# Shaping a minibinder for the endopeptidase HyCI

The target is hydrogenase 3 maturation endopeptidase HyCI from Chloroflexota.

Target sequence: MSSSSWKSSLHQMMQRLTSEQIEPIRVAVVGIGNEFRNDDAAGVLVARMLLQYENPGHALILRAGHAPENFTSELRAYRPHLVLMIDAADMGAAPGEVSLIPFDQIDGMTASTHSLPLSMLSRYLTLELNCAIVLIGIQAVSNDVGETVDPSVMMAVHDVAEAIFDVCMVGKSLGWV

Starting binder sequence: MELIKKLYEKMDDESVSKENREKAEEFFIKAVRIVANNGNEELSEEEKEVLKEAKEFLKEIDQ

The predicted pose of the binder on its target:
Amino acid sequence: MSSSSWKSSLHQMMQRLTSEQIEPIRVAVVGIGNEFRNDDAAGVLVARMLLQYENPGHALILRAGHAPENFTSELRAYRPHLVLMIDAADMGAAPGEVSLIPFDQIDGMTASTHSLPLSMLSRYLTLELNCAIVLIGIQAVSNDVGETVDPSVMMAVHDVAEAIFDVCMVGKSLGWV
Amino acid sequence: MELIKKLYEKMDDESVSKENREKAEEFFIKAVRIVANNGNEELSEEEKEVLKEAKEFLKEIDQ
């Protein structure tokens, strides 16, 4: 299934947030996962790719690993308007399929061993930072021990990184290219 | 962690008064902030008191 609908939703969210603010939108990207659990590396890999792209200087990119709650003080200092959480999920979809997931549903889909469930972390960030939160799930095939990412998941990692870079970091969604 | 989960559940519990749902929310924010700032480090006395108050609050509203 084409993932174009999630890209459109992300684009529309960026347009909405931009129309609500006088200042440029501060976007934080939180890559979640475990690099030693095959496809569970997906979120961390997205963050690593974004760090390898040209850094525009106003987006915060966090390789949060399996403990995103340890980064809340950095997020608070940054004061984001939008937090993008990226994690591997079991959505019952084709490998590598990407979807926006309601944050109160993500805990049932992840094998990650967080000390704080993502739904609670998301609620906390909304209450504490008054920011928008988007969970981007990438359909995994395997979270077994290992460093092998399914090719379809790896393609999704590239696609998600490129979309975030284009829409959120350099502002291509605003039509200035 | 069990404390944070109980506070989270009370925030949206319709059987709990609006006043107590708001208090649960305040304690939830404080408790998460404590966990986020310390990881596995020792808690300050102030942090210990906040968590104690949150536990006492939960006991009271569970009565």

All structures and effects here are computed, not measured, and come from comparing the predicted interfaces of the designs.

## The facing sides of the binder's first two helices

Imagine the starting binder, which is the current lead, with Ile4Trp, Glu25Ile and Val32Ile. How would its affinity compare?

Predicted affinity is lower. Binder position 4 goes from grazing the target's Leu116 and Met120 to resting on Leu116, Ile25 keeps the contact with the target's Leu127, and Ile32 adds the target's Leu116 to its existing partner, Tyr124. The added hydrophobic contact brings no net gain, and the contacts do not show why.

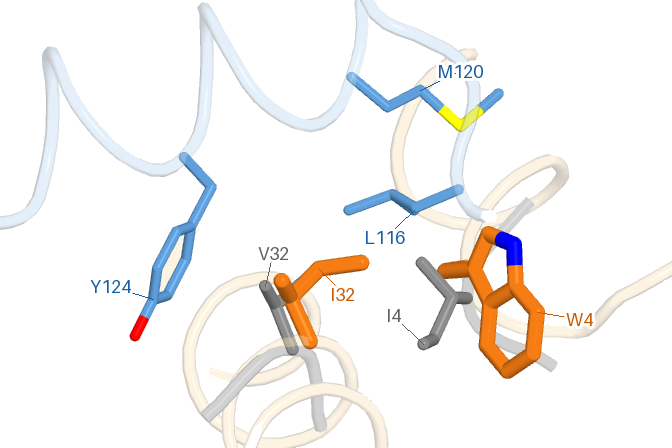
Val32Ile and Ile4Trp near the target's Leu116, Met120 and Tyr124, with old side chains gray, new ones orange and target residues blue. Here and below, any dashes link polar atoms that lie close in one sampled model; only those that persist from model to model count as bonds in the text.

Is a variant with Met11Trp and Val32Lys a stronger or a weaker binder than the current lead?

It is predicted to be much weaker, and no reliable pose emerges. In the lead, the binder's Met11 lies against the target's Arg123, and Val32 against the target's Tyr124. A bulky ring may crowd the first site, or a charge may be poorly tolerated at the second.

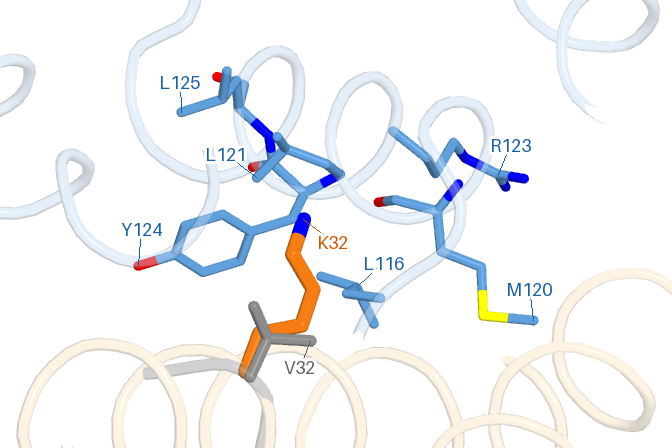
Val32Lys overlaid on the earlier design's pose, near the target's Leu116, Met120 and Tyr124.

What does Phe28Trp do to target engagement?

Engagement is predicted to weaken. Both rings touch the target's Met120, Arg123, Tyr124 and Leu127, so the partners alone do not explain the loss. Since this is the only substitution, a reasonable inference is that the larger indole fits this mostly hydrophobic site less well than a phenyl ring.

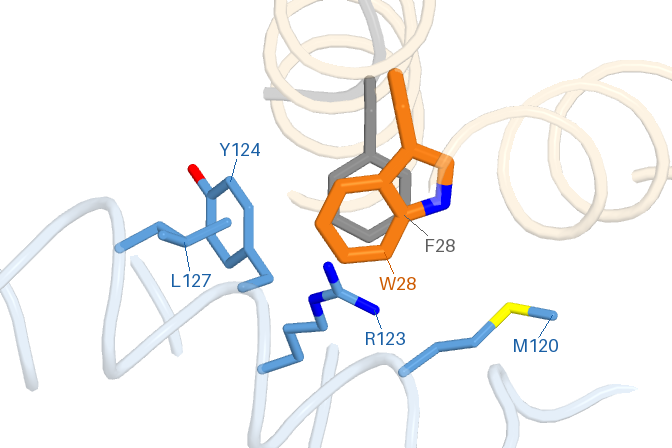
Phe28Trp among the target's Met120, Arg123, Tyr124 and Leu127.

Suppose the binder differs only by Lys5Trp, Tyr8Val and Asp12Glu. Where would its affinity stand?

Modelled affinity falls below the current lead's, and the binder's placement becomes uncertain. Originally Lys5 and Tyr8 both lean on the target's Met120, Tyr8 also meets the target's Arg123, and Asp12 forms a salt bridge with that arginine. All these side chains on helix 1 change size together, so none can be singled out.

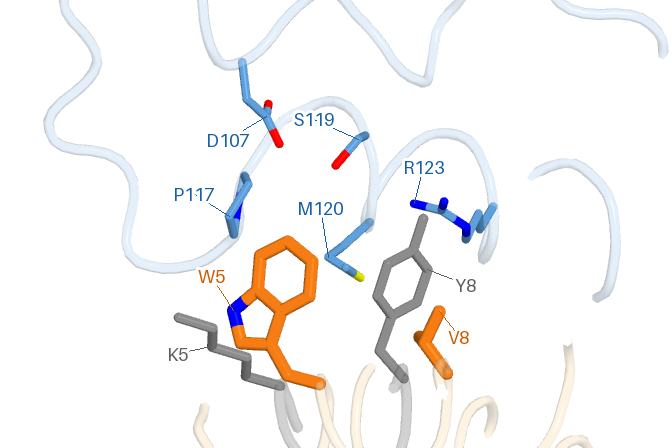
Tyr8Val and Lys5Trp near the target's Pro117, Met120 and Arg123.

Which describes the variant carrying Met1Lys, Tyr8Trp and Phe28His: stronger or weaker?

Far weaker, the prediction says, with no dependable pose. The substitutions alter Met1, which lies on the target's Ser115 and Leu116, and both aromatic rings that meet its Met120 and Arg123. Polar histidine may be a poor replacement for phenylalanine in such a greasy site, though the other changes could contribute.

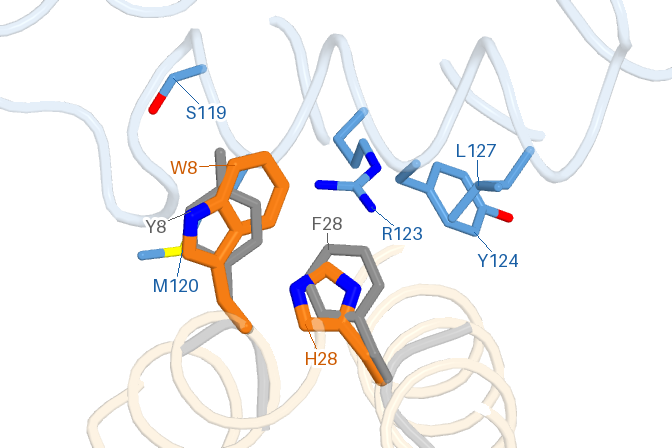
Tyr8Trp and Phe28His overlaid on the earlier design's pose, near the target's Met120, Arg123, Tyr124 and Leu127.

## Along the binder's helix 2

What consequence does Asn37Glu have for engagement?

Stronger engagement is predicted. Asparagine, at this position in helix 2, only brushes the target's Ser73 and Arg76, whereas glutamate forms a salt bridge with Arg76. A negative charge plausibly suits this spot all the more because the binder's own Arg33 sits close to that positive target residue. This variant becomes the current lead.

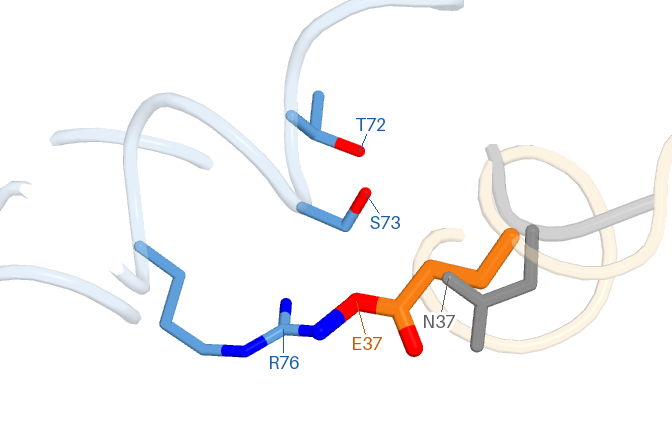
Asn37Glu beside the target's Thr72, Ser73 and Arg76.

Picture the new lead with Asp12Met and Val32Ala. How would the affinities compare?

The variant's computed affinity is much lower. Met12 cannot replace the aspartate's salt bridge with the target's Arg123 and finds no lasting partner. Ala32 still touches the target's Tyr124, but has less surface to offer. The binder's Glu37 also ends up near the target's Glu128, a like charge. Any of these could contribute.

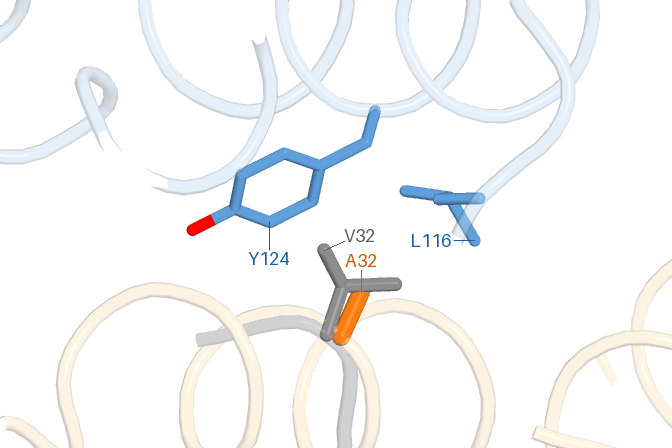
Val32Ala near the target's Leu116 and Tyr124.

Do Ile4Val, Glu25Gly and Ala36Pro make a stronger binder or a weaker one?

They make a far weaker one in the prediction. Val4 still only skims the target's Leu116, Gly25 trades the target's Leu127 for a faint touch on Tyr124, and Pro36 loses the target's Thr72. The binder shifts: its Met11 and Asp12 move onto Leu127, while its Phe28 leaves that residue and the target's Arg123. Glycine and proline both tend to destabilize helices, so helix 2 may be suffering.

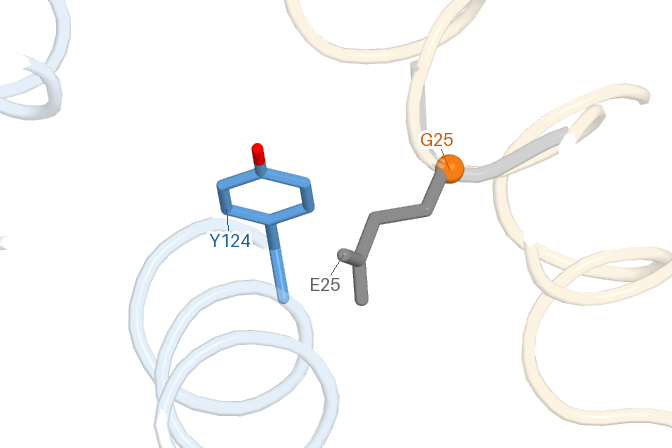
Glu25Gly near the target's Tyr124, with the old binder overlaid on the new pose.

How does Ile29Gln affect engagement?

Predicted engagement drops sharply, and the binder has no trustworthy pose. Ile29 rests on the target's Leu127, a pairing of hydrophobic side chains. Because nothing else changes, the result suggests that this position needs a nonpolar surface, which glutamine's amide does not supply.

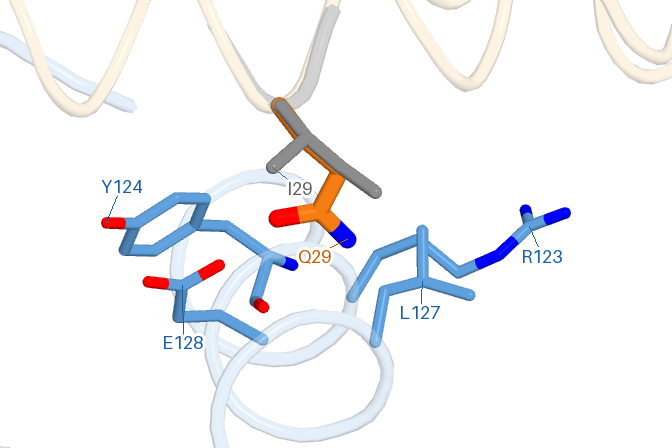
Ile29Gln overlaid on the earlier design's pose, near the target's Tyr124, Leu127 and Glu128.

If Glu25Ile and Glu37Asn are the only differences from the current lead, what happens to affinity?

It is expected to be lower. Ile25 touches the target's Leu127 just as glutamate does, but Asn37 reduces the salt bridge with the target's Arg76 to a glancing contact. The binder's Phe28 also loses the target's Arg123. Undoing the earlier gain at position 37 probably accounts for at least part of the decline.

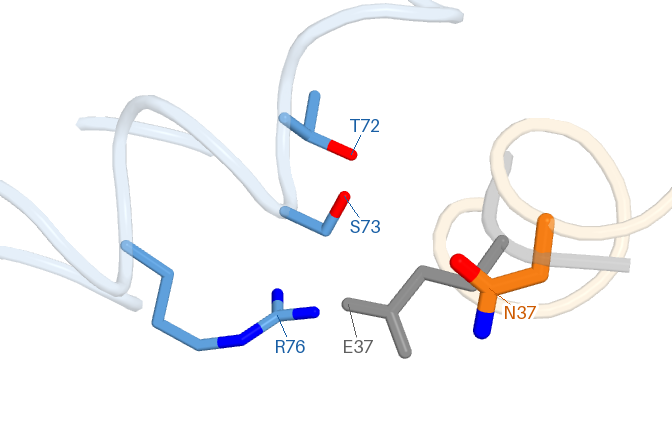
Glu37Asn beside the target's Thr72, Ser73 and Arg76.

Is the variant with Ile4Pro and Ala36Ile better described as stronger or weaker?

It is modelled as a stronger binder. Ala36 reaches only the target's Thr72, while Ile36 spreads across its Glu69, Thr72, Leu116 and Tyr124. Pro4 makes only slight contact with the target's Met120, and sits near the start of helix 1, where proline is more easily tolerated. Filling space at position 36 is the likelier source of the gain, although it is not tested alone. Both substitutions pass into the current lead.

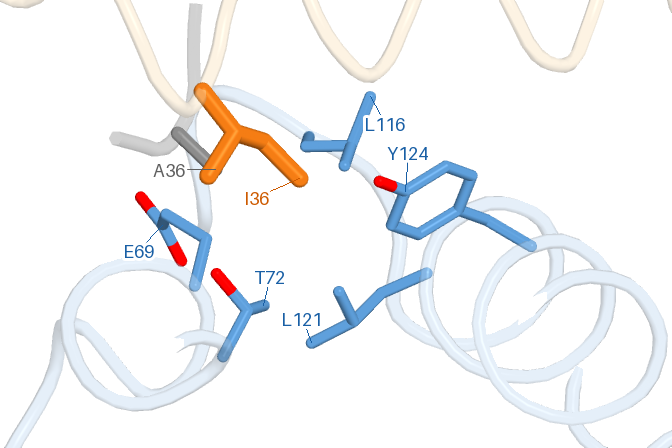
Ala36Ile among the target's Glu69, Thr72, Leu116 and Tyr124.

What follows for engagement from Pro4Met and Glu25Phe?

Much weaker engagement is predicted, without a settled pose. In the lead, Pro4 hardly reaches the target's Met120, and Glu25 lies against the target's Leu127. Larger hydrophobic side chains might seem to suit such partners, and the old contacts leave the loss unexplained.

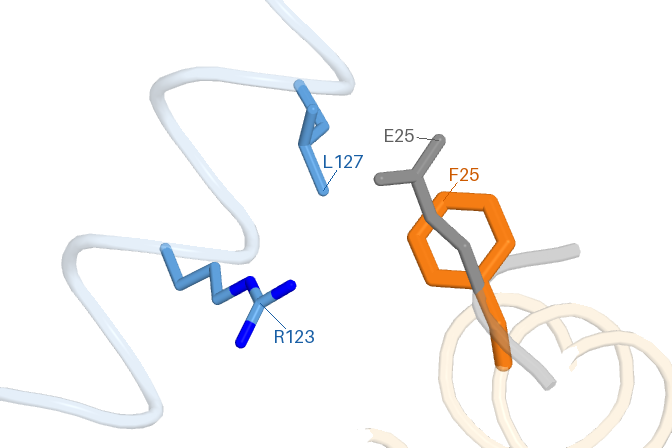
Glu25Phe near the target's Arg123 and Leu127.

## The binder's amino terminus and the charged rim

Imagine changing nothing but Met1Leu. How would affinity compare with the current lead's?

Predicted affinity is far lower. Met1 lies on the target's Ser115 and Leu116, while Leu1 holds no consistent contact. The whole binder moves, and its Glu37 loses the salt bridge with the target's Arg76. It is unclear why so mild an exchange shifts the pose.

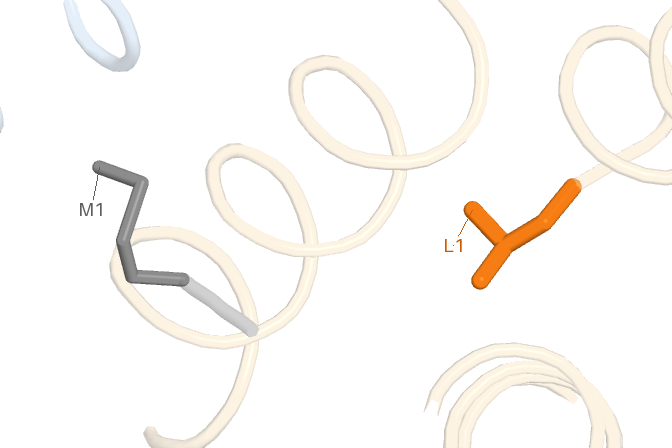
Met1Leu, with the old binder overlaid on the new pose and no target residue close enough to draw.

Does a variant with Met1Asn and Glu37Asp bind more strongly or more weakly?

Neither: its predicted binding is about the same, and the current lead stays. Asn1 lets go of the target's Ser115 and Leu116, while the shorter Asp37 preserves the salt bridge with the target's Arg76. This suggests that the terminal contact is dispensable, and that charge matters more than length at position 37.

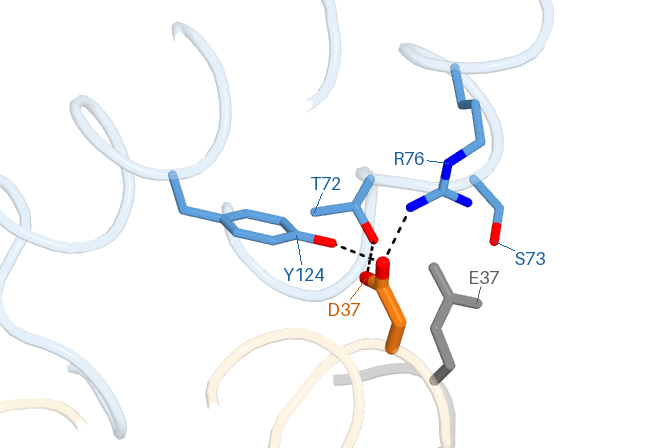
Glu37Asp near the target's Thr72, Arg76 and Tyr124.

What is the effect of Arg33Leu and Ile36His on engagement?

Computed engagement is much weaker. Leu33 removes the like-charge encounter with the target's Arg76, but also gives up the salt bridge with its Glu128 and most of the contact with its Tyr124. Of isoleucine's target partners, His36 keeps only Leu116. The binder's Glu37 gains hydrogen bonds to the target's Thr72 and Tyr124, which apparently cannot compensate, and Phe28 slips off the target's Arg123.

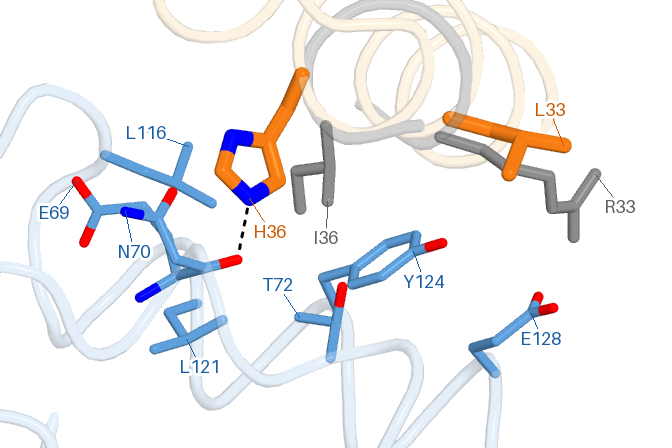
Ile36His and Arg33Leu near the target's Thr72, Leu116, Tyr124 and Glu128.

Consider a version with Met1Leu, Lys5Glu and Tyr8Glu. How would its affinity compare?

It has higher predicted affinity. Glu8 gives up tyrosine's contact with the target's Met120, but stays against the target's Arg123 and adds a salt bridge to it. Glu5 keeps the Met120 contact, which the binder's Pro4 and Val32 now share. Leu1 rests on the target's Leu116.

A more negative helix 1 plausibly complements Arg123, though neither glutamate is tested alone. Met1Leu, so costly by itself, evidently depends on its context. The current lead takes on all three substitutions.

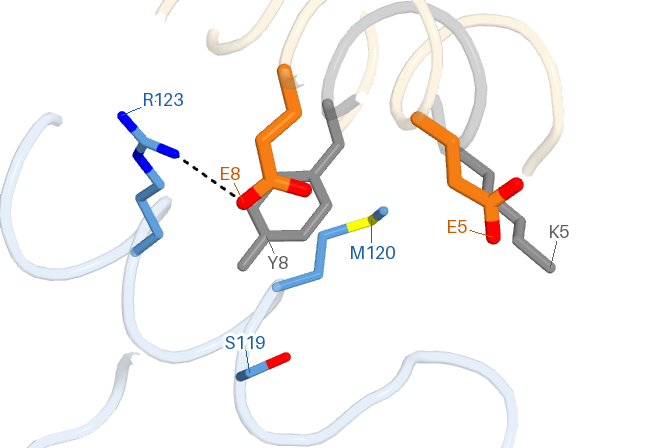
Tyr8Glu and Lys5Glu near the target's Ser119, Met120 and Arg123.

Stronger or weaker: which fits the variant with Glu8Asp, Glu25Arg and Glu37Ala?

The prediction is a far weaker binder that cannot be placed with confidence. Ala37 cannot form a salt bridge with the target's Arg76, Asp8 has less reach toward its Arg123, and Arg25 reverses the charge beside its Leu127. A loss of charge complementarity is plausible, but the individual effects cannot be separated.

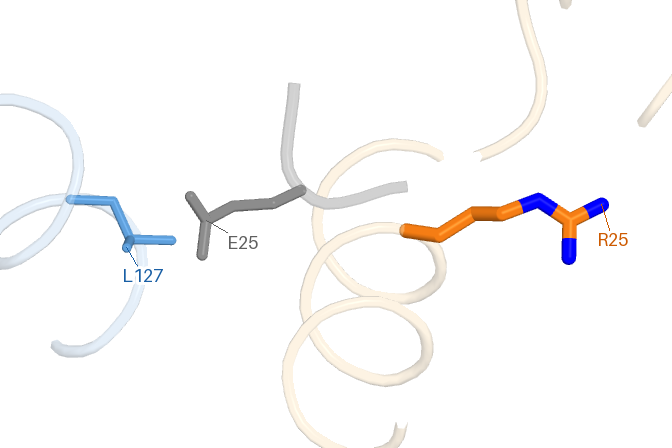
Glu25Arg overlaid on the earlier design's pose, beside the target's Leu127.

## The binder's scaffold and hydrophobic face

How do Asn40Gly and Glu49Lys change engagement?

They are predicted to weaken it greatly, leaving no credible pose. Neither Asn40, in a binder loop, nor Glu49, in helix 3, has a regular target partner, so direct contacts offer no explanation. An effect on the binder's fold or overall charge is possible.

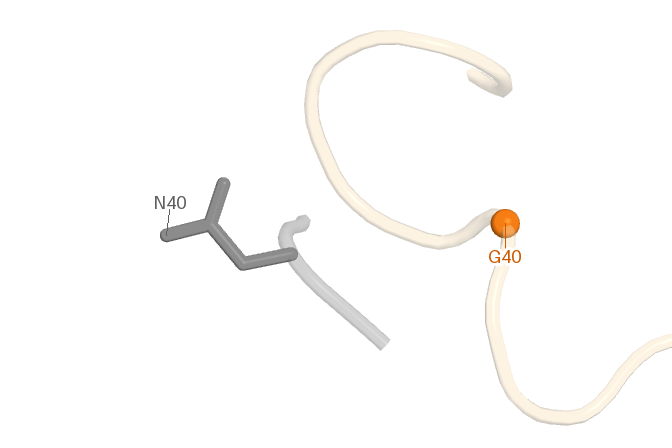
Asn40Gly overlaid on the earlier design's pose, with no target residue close enough to draw.

Take the current lead and introduce Met11Ile, Val32Leu and Ile36Val. Where would affinity land?

Modelled affinity is much lower. Ile11 keeps the contact with the target's Arg123, and Leu32 adds the target's Leu116 to its partners Met120 and Tyr124. The shorter Val36, however, holds only Tyr124 and loses the target's Glu69 and Thr72. That lost coverage may matter, as may the altered shapes at positions 11 and 32.

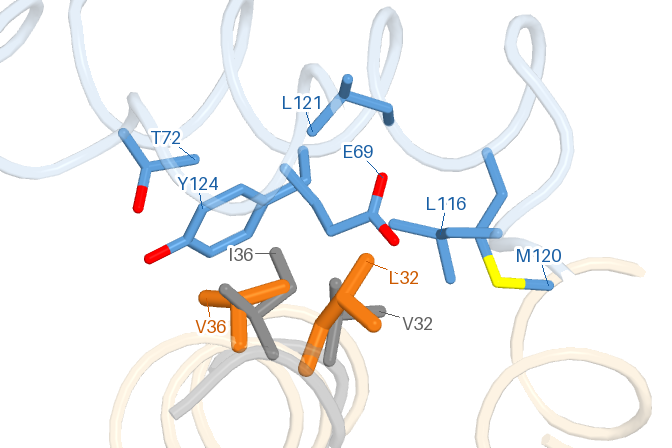
Ile36Val and Val32Leu near the target's Glu69, Thr72, Leu116, Met120 and Tyr124.

## What HyCI asks of a binder

The best design carries Met1Leu, Ile4Pro, Lys5Glu, Tyr8Glu, Ala36Ile and Asn37Glu. It is predicted to bind far better than the starting design, through a confidently modelled interface.

Final binder sequence: LELPEKLEEKMDDESVSKENREKAEEFFIKAVRIVIENGNEELSEEEKEVLKEAKEFLKEIDQ

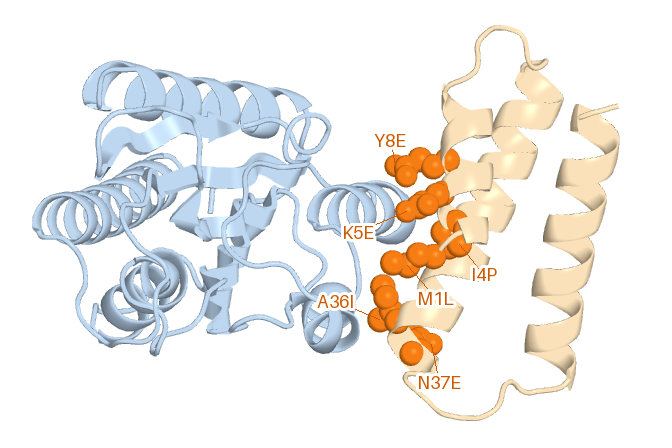
The whole final complex, with the target pale blue, the binder pale orange and side chains that differ from the start as orange spheres.

The predictions favor a closely fitted hydrophobic center on the binder's helix 2. Phe28, Ile29 and Val32 together cover the target's Met120, Tyr124 and Leu127, and Ile36 extends that surface toward its Glu69 and Thr72. Tryptophan at 28 and glutamine at 29 each hurt on their own. Every variant that replaces Val32 or Glu25 also fares worse, though always with other substitutions present.

Around that center, the predictions favor complementary charges: the binder's Glu8 and Asp12 for the target's Arg123, an acid at 37 for its Arg76, and Arg33 for its Glu128. The best evidence is at position 37, where glutamate helps by itself and aspartate appears to serve as well.

The modelled results argue against extra bulk for its own sake, polar groups in the hydrophobic center, glycine or proline within helix 2, and broken salt bridges. They also call for care at the amino terminus and away from the interface, where effects are hard to foresee from contacts alone.